The target is the Type I restriction enzyme HindI endonuclease subunit-like C-terminal domain-containing protein, from bacteria.

Target sequence: MRENLSEEELVIFDILTRPAPALSADERAEVKKVARDLLSRLKTLLVLNWRQKSAARSSLKLAIEDTLDSGLPRAYTPELYGQKCSAIFEHEYESYPEGDAGVYAGAG

Starting minibinder sequence: MSRRERERELFRAMLERRAPSSNMARHILERLDADPGRDWREIVDELVPSYRERGEAAIAEALR

All complexes described here are computed models, and the binding outcomes drawn from them are predictions rather than measurements.

## Mutant 1: R26K

With R26K, in the binder's second helix, predicted affinity rises. The original arginine holds its positive charge close to that of target R74. Lysine is also positive, but it rests against R74, and its smaller charged group may be easier to accommodate there. The gain comes despite the loss of a salt bridge between binder R18 and target D66. This mutant becomes the parent, the design on which further edits are made.

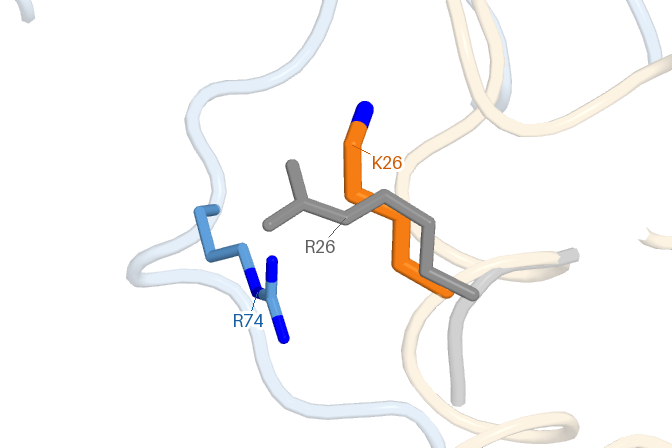
R26K beside target R74, with the old side chain in gray, the new one in orange and the target in blue. Dashes in these pictures mark polar contacts in a single prediction; the text goes by what most predictions agree on, which may be fewer bonds.

## Mutant 2: V48N

V48N, in the loop between the binder's third and fourth helices, makes the modelled interaction much weaker. Valine lies against target P78 and Y81, whereas asparagine retains only Y81. Binder H27 gains contacts with target R74 and Y76, but the backbone of binder M24 loses its hydrogen bond to target D69. A polar amide is probably a poor match for the proline and tyrosine rings, and the parent keeps V48.

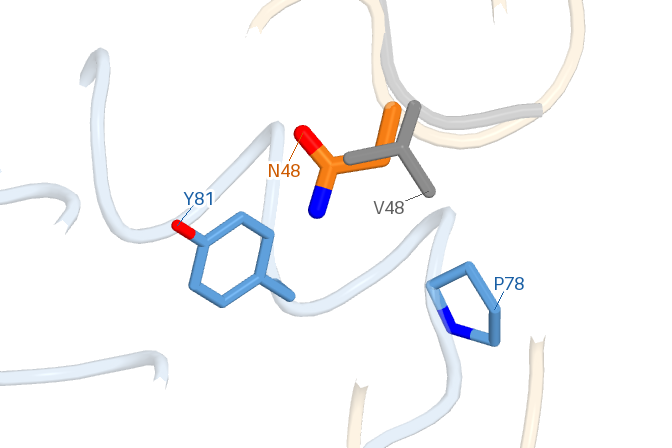
V48N with target P78 and Y81.

## Mutant 3: N23H

The N23H mutant, altered at the start of the second helix, is predicted to bind worse than the parent. Asparagine hydrogen-bonds to the backbone of target L72 and leans on R74; histidine bonds to the backbone of R74 instead and lies against P73 and R74. Binder M24 loses its backbone hydrogen bond to target D69, and binder K26 its contact with R74. The larger ring seems to disturb its neighbours' fit, and the edit is dropped.

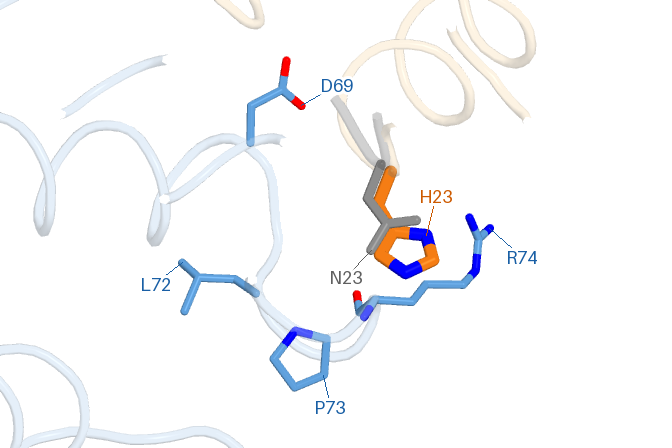
N23H among target D69, L72, P73 and R74.

## Mutant 4: R18D

Predicted affinity falls sharply with R18D, in the first helix. In the parent, this arginine forms a salt bridge with target D69. The mutant cannot be placed reliably on the target, so its contacts are unknown, but an aspartate near the acidic target residues D66 and D69 would plausibly be repelled. The parent is unchanged.

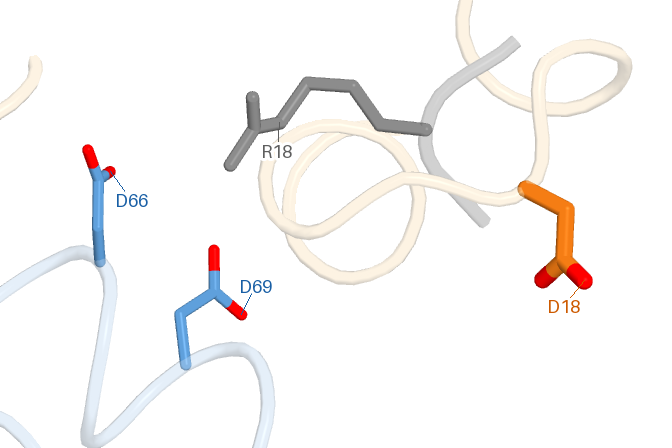
R18D laid onto the parent's pose, with target D66 and D69.

## Mutant 5: R18K

R18K, at the same position, leaves predicted affinity about level. Lysine only grazes target D69, where arginine makes a salt bridge. Read alongside R18D, this suggests that a charge compatible with the acidic surface matters more than the bridge itself. The edit offers no advantage, and R18 stays.

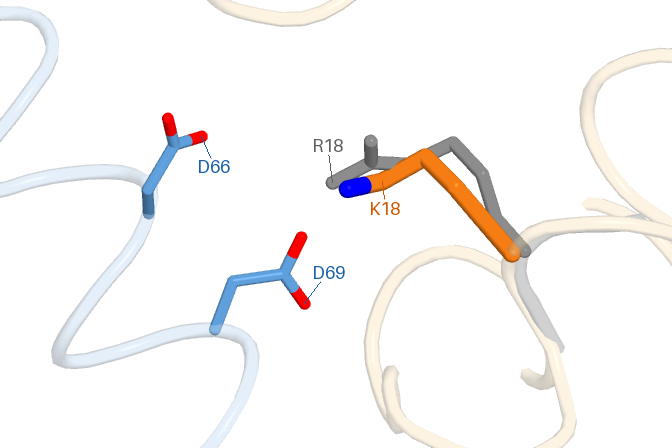
R18K with target D66 and D69.

## Mutant 6: S22M

The modelled interaction gets stronger with S22M, in the loop between the first two helices. Serine's hydrogen bond to target D69 gives way to methionine packing against D69 and S70. In addition, the backbone of binder N23 gains a hydrogen bond to D69, and binder R18 recovers its salt bridge with target D66. The long, flexible side chain may seat the loop more snugly on the target helix. S22M joins R26K in the parent.

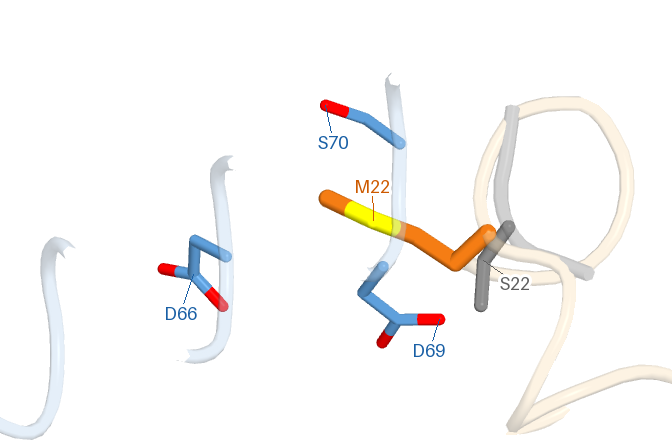
S22M with target D66, D69 and S70.

## Mutant 7: H27L

With H27L, in the second helix, the binder is predicted to bind far worse. Histidine sits against target P78 in the parent, while the leucine mutant yields no trustworthy arrangement to compare. Hydrophobic character alone appears insufficient here; the flat ring or its polar nitrogens may be what is missed. H27 is retained.

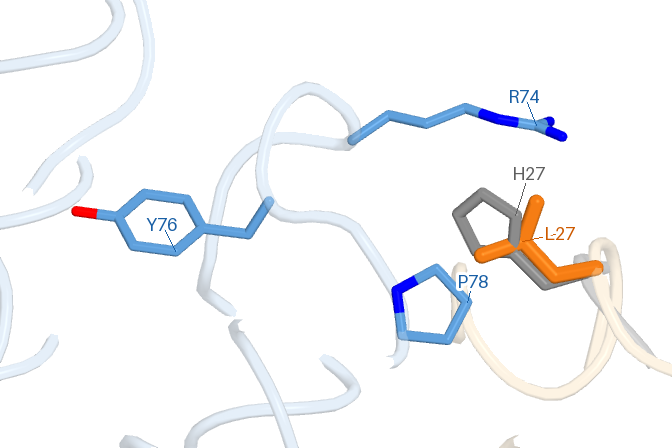
H27L superimposed on the parent's pose, with target R74, Y76 and P78.

## Mutant 8: Y51F

Y51F, in the fourth helix, causes a large fall in predicted affinity. Tyrosine both rests on target D69 and hydrogen-bonds to it. Phenylalanine keeps the ring but lacks the hydroxyl, and the mutant's position on the target becomes uncertain. So small a chemical difference points to the hydrogen bond as the likely missing element. The parent keeps its tyrosine.

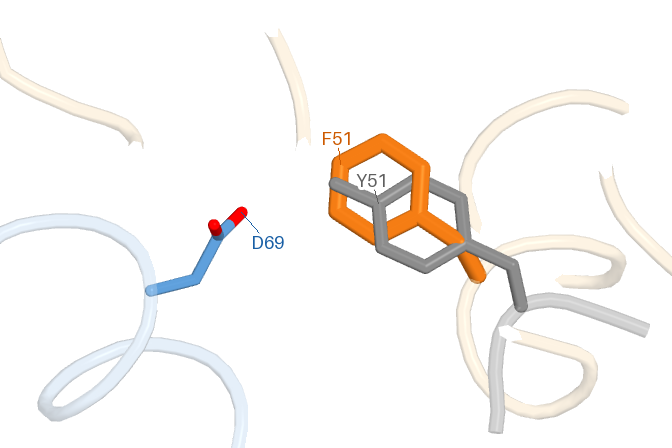
Y51F with target D69.

## Mutant 9: E30L

The modelled interaction becomes far weaker with E30L, in the second helix. Glutamate forms a salt bridge with target R74, whereas leucine finds no lasting contact with the target. The binder also shifts, and its N23 no longer lies against R74. The charge pair probably helps hold the binder in register with this target loop, and the edit is not kept.

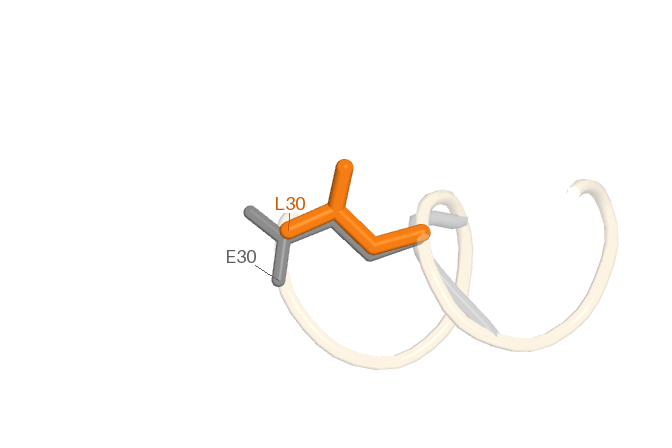
E30L, with the parent binder laid onto the mutant's pose.

## Mutant 10: A25S

A25S, also in the second helix, makes no appreciable difference to predicted affinity. Alanine and serine alike only brush target D69, so the added hydroxyl apparently finds nothing useful to do at this edge of the interface. The parent continues with A25.

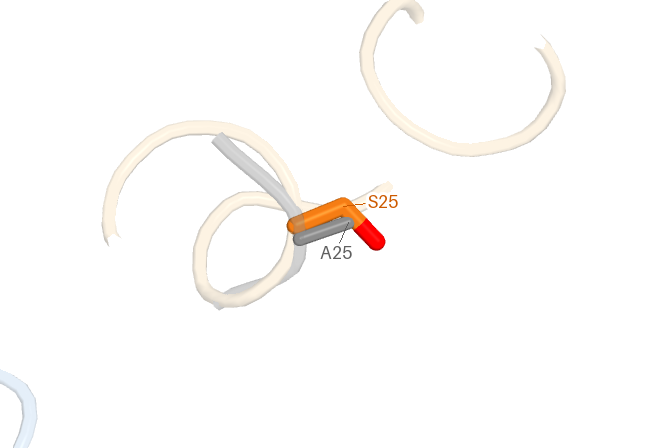
A25S, with no target residue near enough to be drawn.

## Mutant 11: Y51A

The Y51A mutant is predicted to bind much worse than the parent. Alanine removes both the hydroxyl that bonds to target D69 and the ring that lies against it, and no dependable complex emerges. The result agrees with Y51F, although it cannot show what the ring contributes separately, since both edits remove the hydroxyl. Y51 again stays.

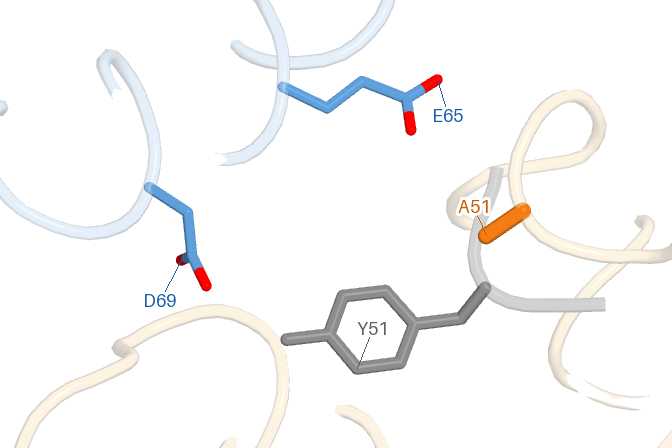
Y51A with target E65 and D69.

## Mutant 12: E30Y

Predicted affinity drops steeply with E30Y. Tyrosine cannot reproduce glutamate's salt bridge with target R74, and the mutant's binding geometry is unresolved. An aliphatic and an aromatic replacement have now both fared badly, which suggests that the negative charge is the important property at binder position 30. The edit is discarded.

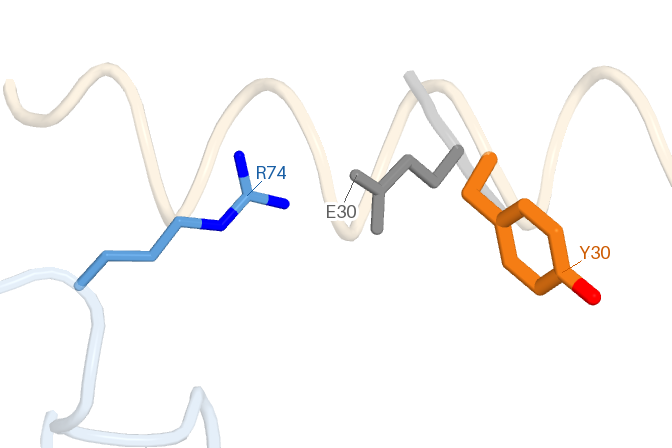
E30Y placed on the parent's pose, with target R74.

## Mutant 13: V48A

V48A greatly weakens the modelled interaction. In the current parent, this loop valine nestles against target Y81. The mutant has no reliable placement, but alanine is presumably too short to supply the same packing. Together with V48N, this implies that the position needs both nonpolar character and sufficient bulk. Valine is kept.

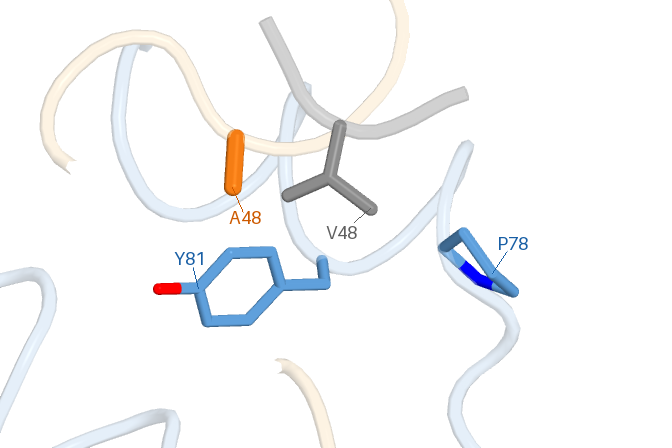
V48A with target P78 and Y81.

## Mutant 14: R54K

With R54K, in the fourth helix, the binder is predicted to bind better. The charge is conserved but its partner changes: arginine forms a salt bridge with target D66, and lysine with target E65. Binder M22 meanwhile extends its packing to D66. One reading is that the binder's positive charges are now better distributed, with K54 serving E65 while R18 already serves D66. R54K is carried forward with R26K and S22M.

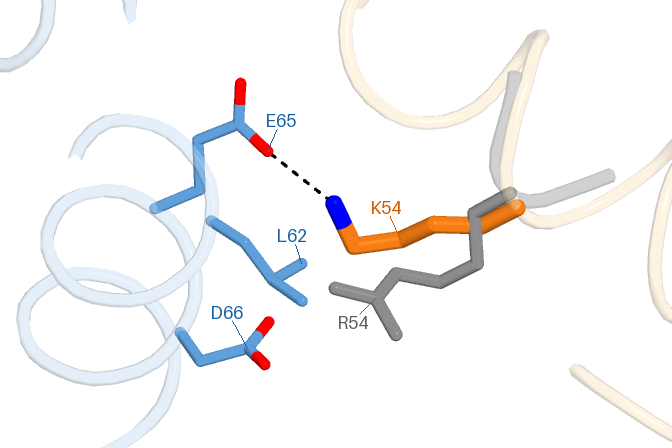
R54K with target L62, E65 and D66.

## Mutant 15: S21N

The modelled interaction is essentially unchanged by S21N, in the loop after the first helix. Either side chain makes only glancing contact with target D69 and S70, so exchanging one small polar residue for another seems to matter little. The parent retains S21.

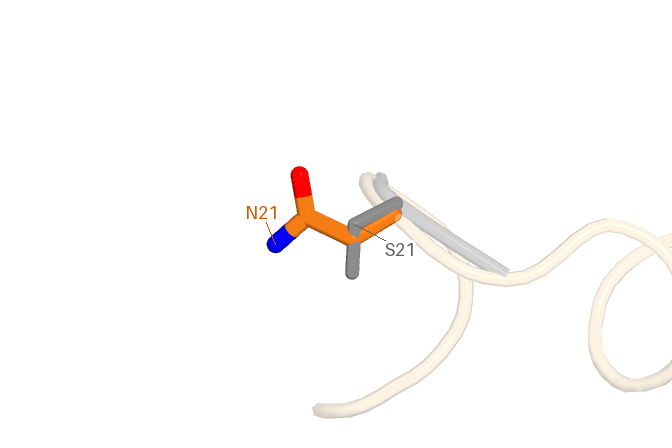
S21N, with no target residue within drawing distance.

## Mutant 16: M22S

M22S restores the starting residue in that loop, and predicted affinity falls a long way. Serine regains its hydrogen bond to target D69 but gives up methionine's packing across D66, D69 and S70. The backbone of binder N23 loses its hydrogen bonding to D69, and binder K54 switches from target E65 to D66. A new contact between binder V48 and target P78 does not compensate. The reversal supports the inference that methionine organizes the contacts around it, and M22 remains.

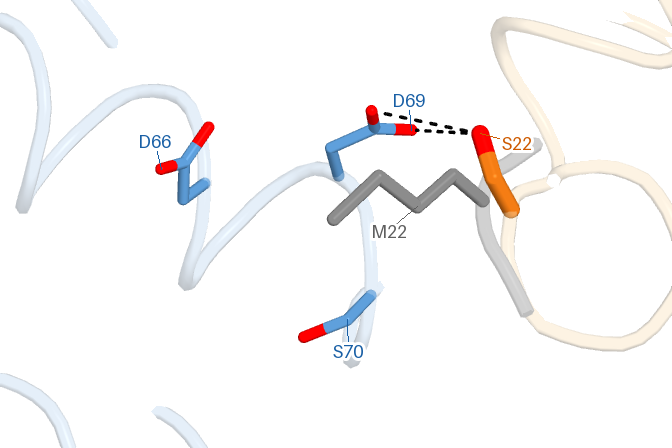
M22S with target D66, D69 and S70.

## Mutant 17: V48W

The V48W mutant is predicted to bind far worse. Valine fits against target Y81, whereas with tryptophan the model settles on no convincing pose. The large indole may simply lack room. Since polar, smaller and larger replacements all do poorly, the site appears selective for both size and chemistry, and the parent stands.

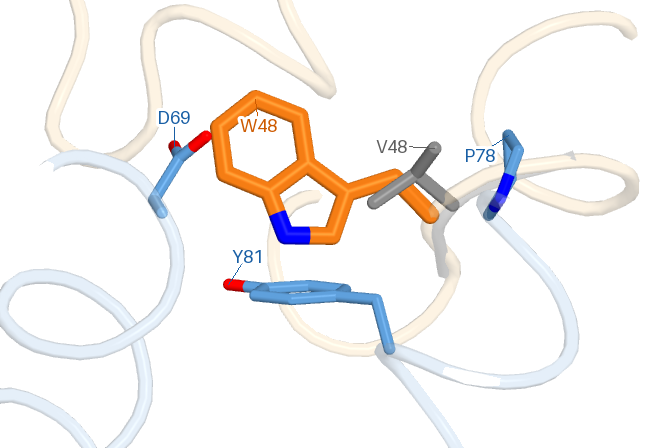
V48W overlaid on the parent's pose, with target D69, P78 and Y81.

## The resulting design

The best design overall carries R26K, S22M and R54K. It is predicted to bind far better than the starting minibinder, and its interface is modelled with confidence.

Final sequence: MSRRERERELFRAMLERRAPSMNMAKHILERLDADPGRDWREIVDELVPSYREKGEAAIAEALR

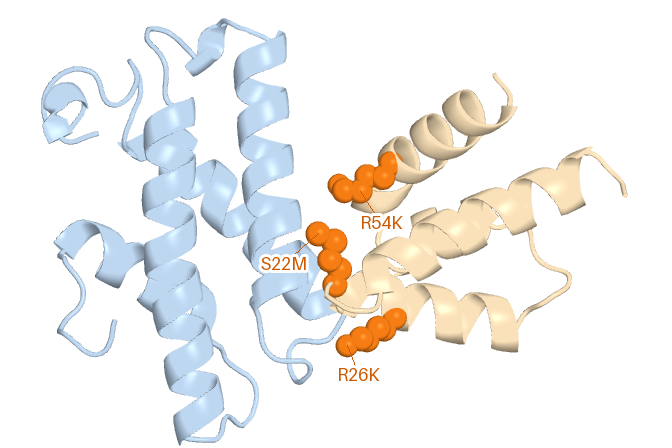
The whole final complex, with the target in pale blue, the binder in pale orange and the side chains that differ from the start as orange spheres.

## What the target wants from a binder

The predictions favor a binder that meets the acidic target helix bearing E65, D66 and D69 with positive charge, hydrogen bond donors and close packing. Target D69 is the focus, engaged by binder R18, the backbone of N23 and M24, and Y51, whose hydroxyl appears necessary. Binder position 18 accepts arginine or lysine, and position 54 does better with lysine, which pairs with target E65. At binder position 22, methionine lying along the target helix is preferred to serine, even at the cost of a side-chain hydrogen bond.

Around target R74, the models favor glutamate at binder position 30, lysine over arginine at 26, and asparagine over histidine at 23. Target P78 and Y81 call for well-fitted packing, supplied by histidine at binder position 27 and a compact, nonpolar valine at 48. Binder M24 and L47 also contact this patch, and binder S50 rests on target E65, but their alternatives are untested. Binder positions 21 and 25 tolerate the modest edits tried without benefiting from them.

The changes to avoid, on these predictions, are a negative charge at binder position 18, a neutral replacement at 30, leucine at 27, loss of the hydroxyl at 51, and a side chain at 48 that is polar, smaller than valine or much larger.